# Editing a nanobody against a flavodoxin-like protein

The target is the flavodoxin-like domain-containing protein from Ancylostomatidae, possibly a single domain of it.

Target sequence: MGAQGDFVILYGSHTGQAESIAKLIKERAEIVGLQPRLYTLDENEKQFHLEKEPFAVIVVSSTGDGDAPENAARFVRRLMRKSLKRNLLEDLDYALLGLGDSNYSTFQGVPKKIDTQLKYLGATPIIETGHADDQVGLVTE

Starting nanobody, numbered sequentially along the chain: QVQLVESGGGLVQAGGSLRLSCAASGSISGMIFLGWYRQAPGKQRELVAAILLTTLKAYADSVKGRFTLSRDNAKNTVYLQMNSLKPEDTAVYYCNVLGGNSYWGQGTQVTVSS

Predicted structure:
Amino acid sequence: MGAQGDFVILYGSHTGQAESIAKLIKERAEIVGLQPRLYTLDENEKQFHLEKEPFAVIVVSSTGDGDAPENAARFVRRLMRKSLKRNLLEDLDYALLGLGDSNYSTFQGVPKKIDTQLKYLGATPIIETGHADDQVGLVTE
Amino acid sequence: QVQLVESGGGLVQAGGSLRLSCAASGSISGMIFLGWYRQAPGKQRELVAAILLTTLKAYADSVKGRFTLSRDNAKNTVYLQMNSLKPEDTAVYYCNVLGGNSYWGQGTQVTVSS
Repeated sequence: MGAQGDFVILYGSHTGQAESIAKLIKERAEIVGLQPRLYTLDENEKQFHLEKEPFAVIVVSSTGDGDAPENAARFVRRLMRKSLKRNLLEDLDYALLGLGDSNYSTFQGVPKKIDTQLKYLGATPIIETGHADDQVGLVTE
Repeated sequence: QVQLVESGGGLVQAGGSLRLSCAASGSISGMIFLGWYRQAPGKQRELVAAILLTTLKAYADSVKGRFTLSRDNAKNTVYLQMNSLKPEDTAVYYCNVLGGNSYWGQGTQVTVSS
């Protein structure tokens, strides 16, 4: 964990579900004495800098089409740039909770894209990517 | 959907021990928050113990050193070991798990007689 509860909660929400979960995580962290900051993913490079964060909790959904939500689209586009250094996020630990249709697997859609690219850029996941268990053989939680 | 079933409550003498279990119908290994709350009559529900972000354990000051929270991911179960129980610990204890949604159990009554 980051020092003294300094971590960021980041969300990308199409229907409000990821936002609601992110806010609930913040509330639960506050009850246990932590003071996380809460942003949309698209506020990266504006209100926070992901490469400077020791720990991030990321709650993100795909749309039904597999596209990024509007408040995460800039983040995903910039995260996927080929010019980024492989060690850009080497100091980042993260927890990613992917939301989506219960019939989809975690290796598809925006949560999977983000998870894969964060690891490629050197970040360390501290949990398995979370989905509600909904498909035989396709979801690891 | 995750369903939670608490068990292990009951009547115990002060100084005694109980172990609460919270069995989940699905995987808990990726859950962001796993915790126990309690609510005594006429009081607000309060956090007793939690695992946040899979590794950060926290306890209410009133139970530190007496209660131990643990989990068994293989059994999808969260435990609360309660030792040195006091009458003030009398309450309904609720399991709460946060992942893709917030899930609550039905509660289990713990009564500590003096």

All structures and effects on binding described here are computed, and none has been measured in an experiment.

## 1. S102D

Binder S102, in CDR3, only grazes L24 on a target helix. What does S102D do?

Prediction: The modelled interaction gets stronger, and S102D is carried forward. D102 packs against L24 and forms a salt bridge with target R28, while the binder shifts so that its I32 meets target L97. The longer polar side chain probably fills this spot better, though the contribution of its charge is unclear.

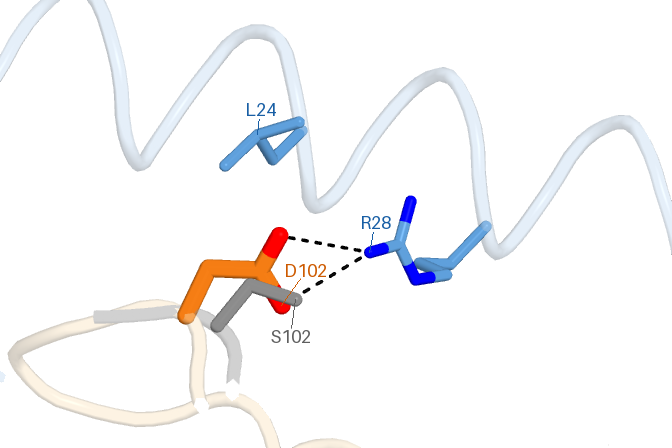
S102D beside target L24 and R28, with the old side chain gray, the new one orange and target residues blue. These views use one predicted model apiece and draw its polar contacts as dashes; only those that persist from model to model count as bonds in the text.

## 2. G99R

Binder G99, in CDR3, lightly touches target I21 and L97. How does G99R compare with the best design so far?

Prediction: Binding is expected to fall sharply, so G99 stays. The pose moves, and arginine makes only the same faint contacts. A long, charged side chain may be hard to accommodate beside these hydrophobic residues, or the loop may need glycine's flexibility.

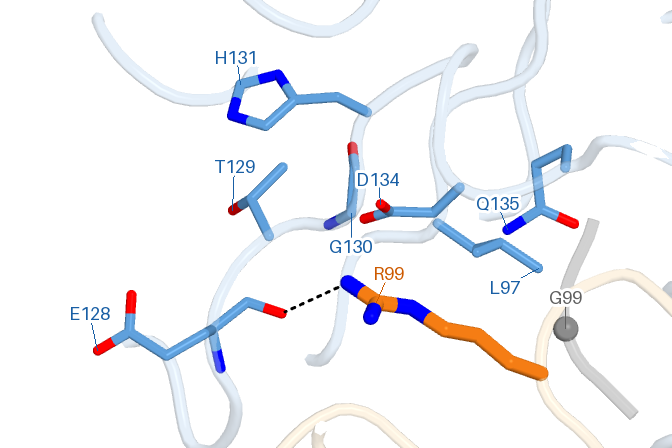
G99R with target L97, E128, H131 and D134.

## 3. T55N

Binder T55, in CDR2, hydrogen bonds to Q4 in a target loop. What follows from T55N?

Prediction: Predicted binding is essentially unchanged, and T55 is kept. The binder repositions, leaving N55 without a lasting target contact. The hydrogen bond to Q4 therefore seems dispensable.

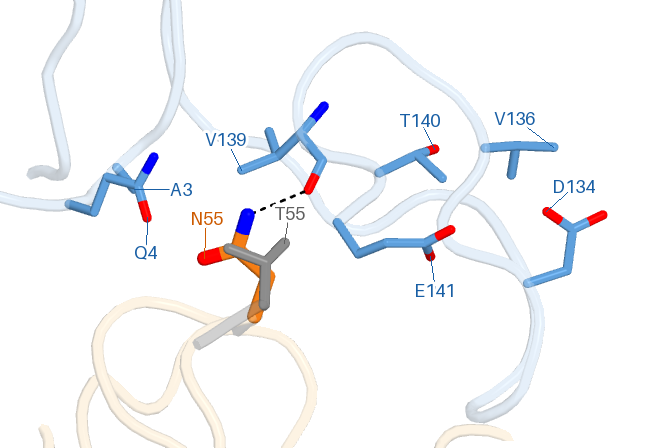
T55N near target Q4, D134 and V136.

## 4. L98V

Binder L98, in CDR3, rests against L24, I25 and R28 on a target helix. How does L98V fare?

Prediction: The modelled interaction gets weaker, so L98 remains. In the adjusted pose, valine reaches only L24. It is still hydrophobic, but probably too short to cover the same stretch of helix.

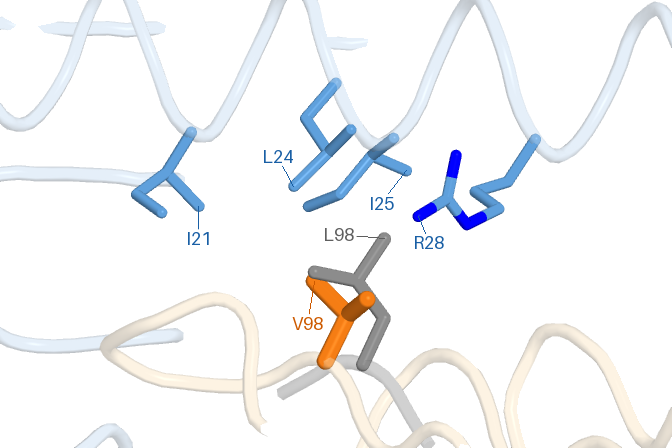
L98V with target I21, L24, I25 and R28.

## 5. L53I

Binder L53, in CDR2, packs against target F7 and F55, in a loop and a strand respectively. What happens with L53I?

Prediction: Computed binding holds about level, and the edit is not adopted. With a shift in pose, isoleucine keeps these contacts and adds target V57. This hydrophobic patch appears to accept either branching pattern.

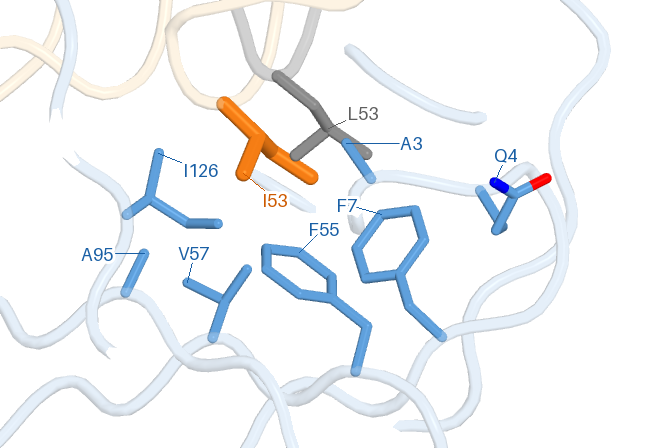
L53I with target F7, F55 and V57.

## 6. L98Y

Back in CDR3, binder L98 lies across target L24, I25 and R28. What is the effect of L98Y?

Prediction: Predicted binding is greatly reduced, and leucine stays. Tyrosine retains only L24. The binder moves, bringing its L47, T55 and L56 against target V32, I126 and F55 respectively, but these gains do not compensate. Since valine also loses I25 and R28, the site likely favors leucine's particular size and shape.

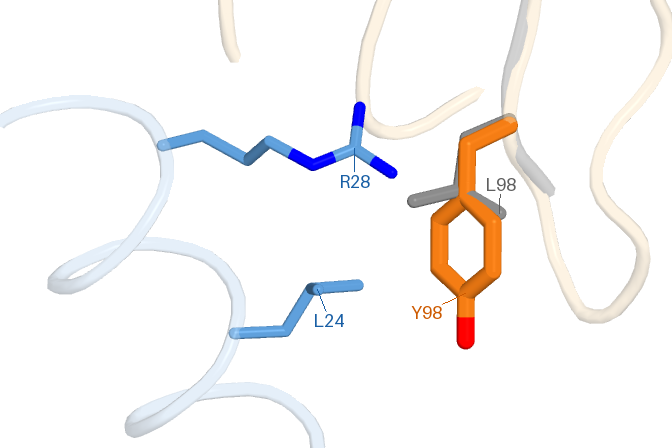
L98Y beside target L24 and R28, with the old binder laid onto the new pose.

## 7. T55V

The best design so far has binder T55 hydrogen bonded to target Q4. What does T55V change?

Prediction: The modelled interaction weakens, so the edit is dropped. The pose changes, and valine merely brushes target V136. Asparagine gave up the same hydrogen bond at no clear cost, so the explanation may instead be that this position prefers a polar side chain.

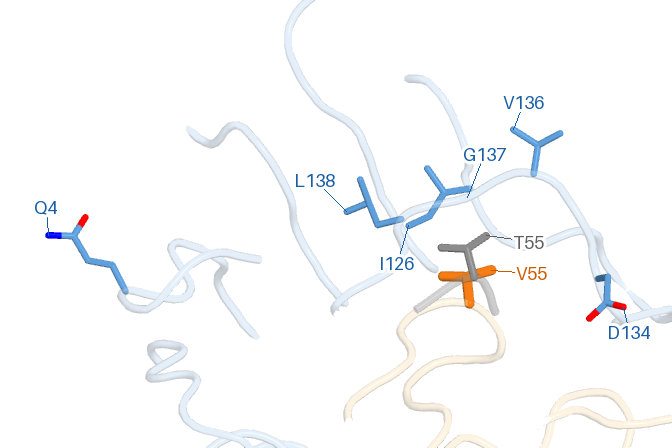
T55V near target Q4, I126 and V136.

## 8. L53R

Binder L53 sits against the aromatic rings of target F7 and F55. Where does L53R lead?

Prediction: A large drop in binding is predicted, and L53 is retained. No reliable pose emerges, so arginine's contacts cannot be described. Placing a charge in a hydrophobic patch that accepts leucine and isoleucine is a plausible cause.

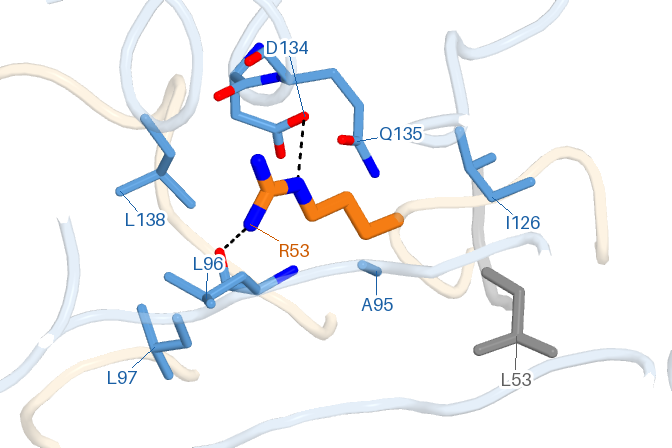
L53R with target A95, L97, I126 and D134.

## 9. D102P

Binder D102 packs against target L24 and pairs with the charge of R28. How does D102P compare?

Prediction: Predicted binding is reduced, so D102 stays. Proline loses the L24 packing and the salt bridge, only skimming R28, although the shifted pose brings binder T54 onto target I127. Its compact ring probably cannot reach L24 and may also constrain the CDR3 backbone.

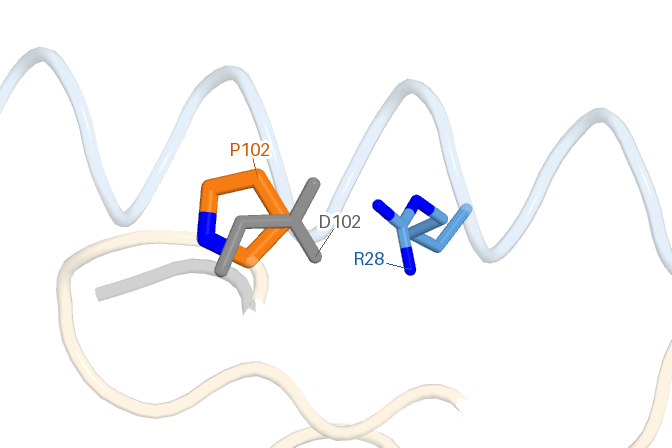
D102P near target R28, with the old binder laid onto the new pose.

## 10. F33Y

Binder F33, in CDR1, leans on target R28. What comes of F33Y?

Prediction: The modelled interaction is about as strong as before, and F33 is kept. Tyrosine also packs against R28, though binder I32 loses target L97 as the pose adjusts. The aromatic ring seems to be the useful part, with no evident gain from the hydroxyl.

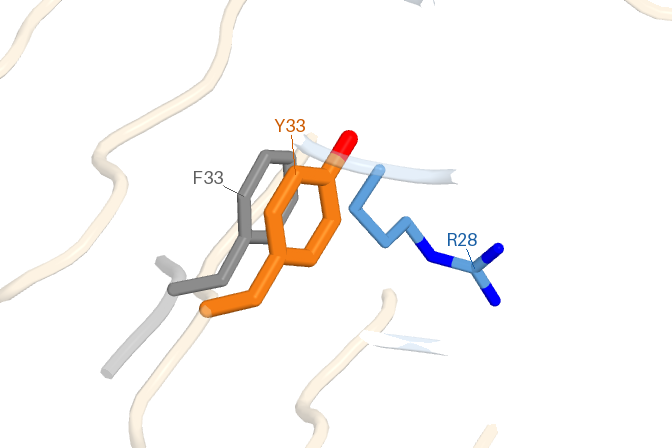
F33Y beside target R28.

## 11. N101D

Binder N101, in CDR3, makes only glancing contact with target Q17 and I21. How does N101D affect binding?

Prediction: There is little change in computed binding, so N101 remains. After the binder resettles, aspartate just touches I21. The position appears peripheral, and the added charge finds no partner.

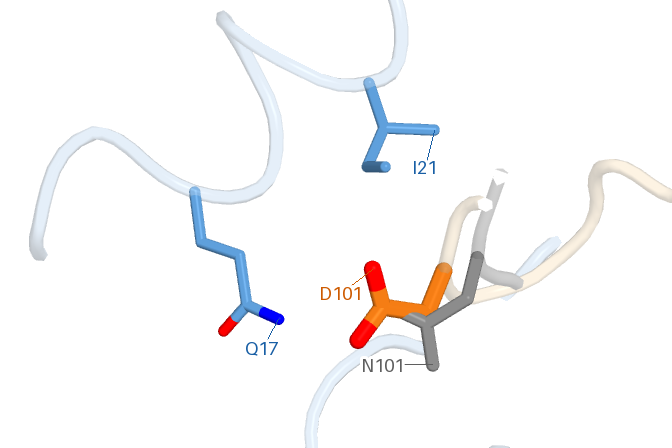
N101D with target Q17 and I21.

## 12. K57L

Binder K57, in CDR2, has no consistent contact with the target. What does K57L bring?

Prediction: Predicted binding stays much the same, and the edit is left out. The pose shifts, but leucine finds no stable contact either. A hydrophobic side chain presumably offers little when it has nothing to pack against.

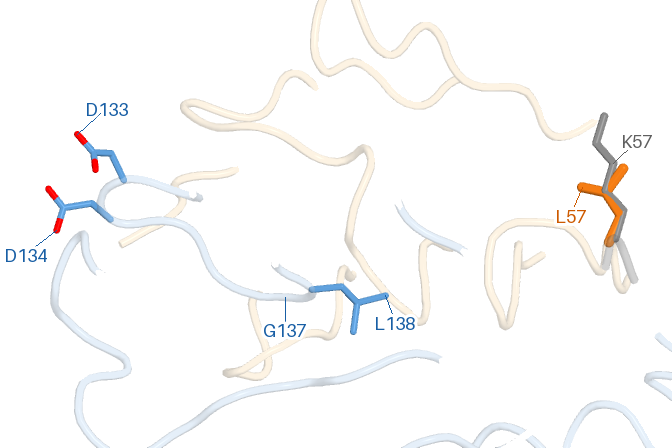
K57L with target D133, D134, G137 and L138.

## 13. N96R

Binder N96, in CDR3, hydrogen bonds to target R28. What is the result of N96R?

Prediction: The modelled interaction gets far weaker, so N96 is kept. The complex has no dependable pose from which to read contacts. Replacing a hydrogen-bond acceptor with a bulky positive group next to R28 could cause both crowding and repulsion.

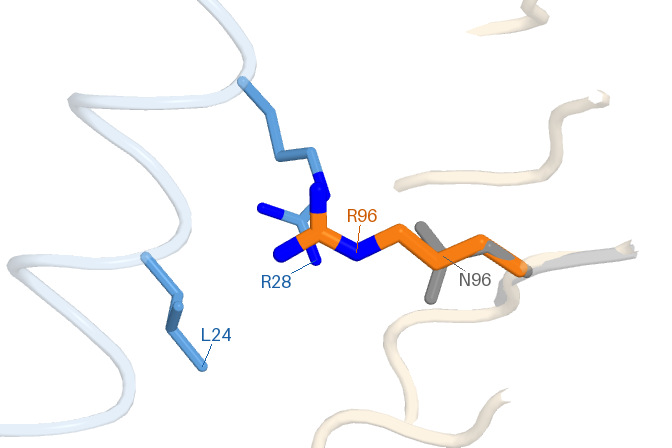
N96R near target L24 and R28, with the variant laid onto the earlier design's pose.

## 14. I32W

Binder I32, in CDR1, touches target I25 on a helix and L97 on a strand. How does I32W perform?

Prediction: Expected binding declines, and I32 stays. Tryptophan keeps these contacts and adds target L24 and R28, but the binder moves and its L98 loses target I25. The large ring may disturb its neighbor's fit, so broader contact by one residue need not improve the whole interface.

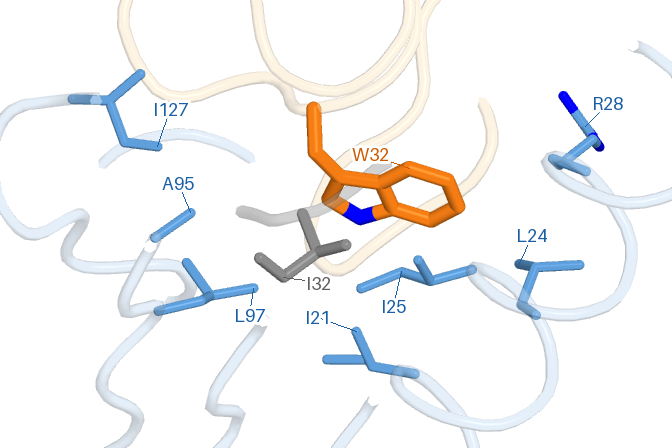
I32W with target L24, I25, R28 and L97.

## 15. D102N

Binder D102 has both its packing against target L24 and its salt bridge with R28. What does D102N do?

Prediction: Predicted binding is roughly unchanged, and D102 remains in the best design so far. In a shifted pose, asparagine keeps L24 but has no salt bridge. Taken with serine and proline, this suggests that reaching L24 matters more here than carrying a charge.

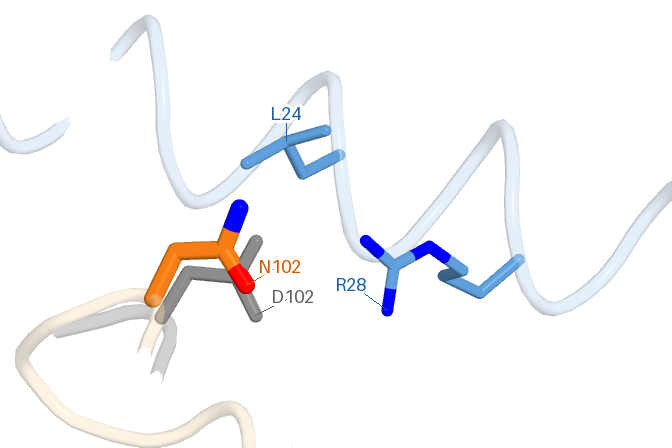
D102N beside target L24 and R28.

## 16. L52M

In the best design so far, binder L52 in CDR2 packs against A29 on a target helix. What follows from L52M?

Prediction: Predicted binding is improved, and L52M is carried forward. The pose adjusts, and methionine contacts target R28 and V32 as well as A29. Its longer, flexible side chain probably follows the helix surface more closely than branched leucine does.

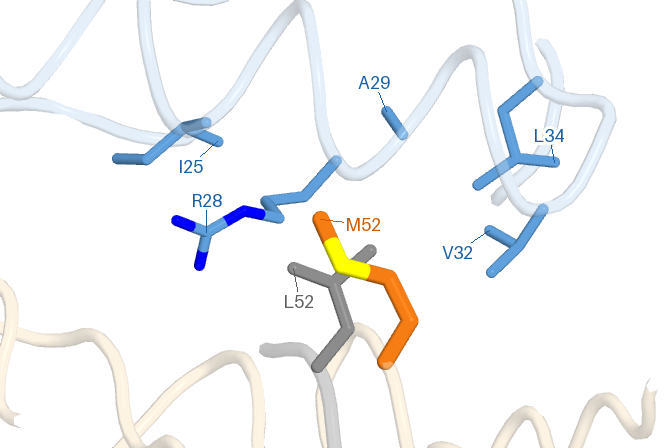
L52M with target R28, A29 and V32.

## What does this target want from a binder?

The best design overall carries S102D+L52M. Its predicted binding is far stronger than that of the starting nanobody, with moderate confidence in the modelled interface.

Final sequence: QVQLVESGGGLVQAGGSLRLSCAASGSISGMIFLGWYRQAPGKQRELVAAIMLTTLKAYADSVKGRFTLSRDNAKNTVYLQMNSLKPEDTAVYYCNVLGGNDYWGQGTQVTVSS

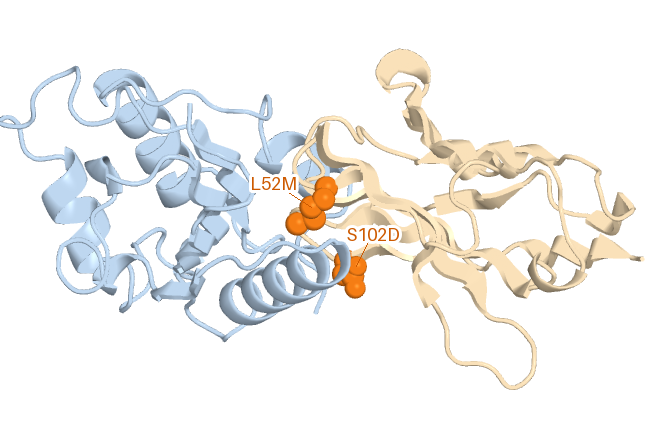
The final complex, with the target pale blue, the binder pale orange and side chains that differ from the start as orange spheres.

The predictions favor close packing along the target helix from L24 to V32. On the binder, that means leucine at 98, isoleucine rather than tryptophan at 32, and methionine at 52. Around target R28, they favor an aromatic ring at binder position 33, the hydrogen-bonding N96, and aspartate or asparagine at 102, where either can reach target L24.

The patch at target F7 and F55 suits leucine or isoleucine at binder position 53. Binder L47, L56 and A58 also pack against target I31, L34 and V32 respectively, but were never varied. Binder position 55 appears to prefer a polar residue, while 57 and 101 tolerate the edits tried.

The predictions argue most strongly against arginine at binder positions 53, 96 and 99 and tyrosine at 98. They also disfavor valine at 55 or 98 and proline at 102. Added bulk appears useful only where it preserves the neighboring contacts.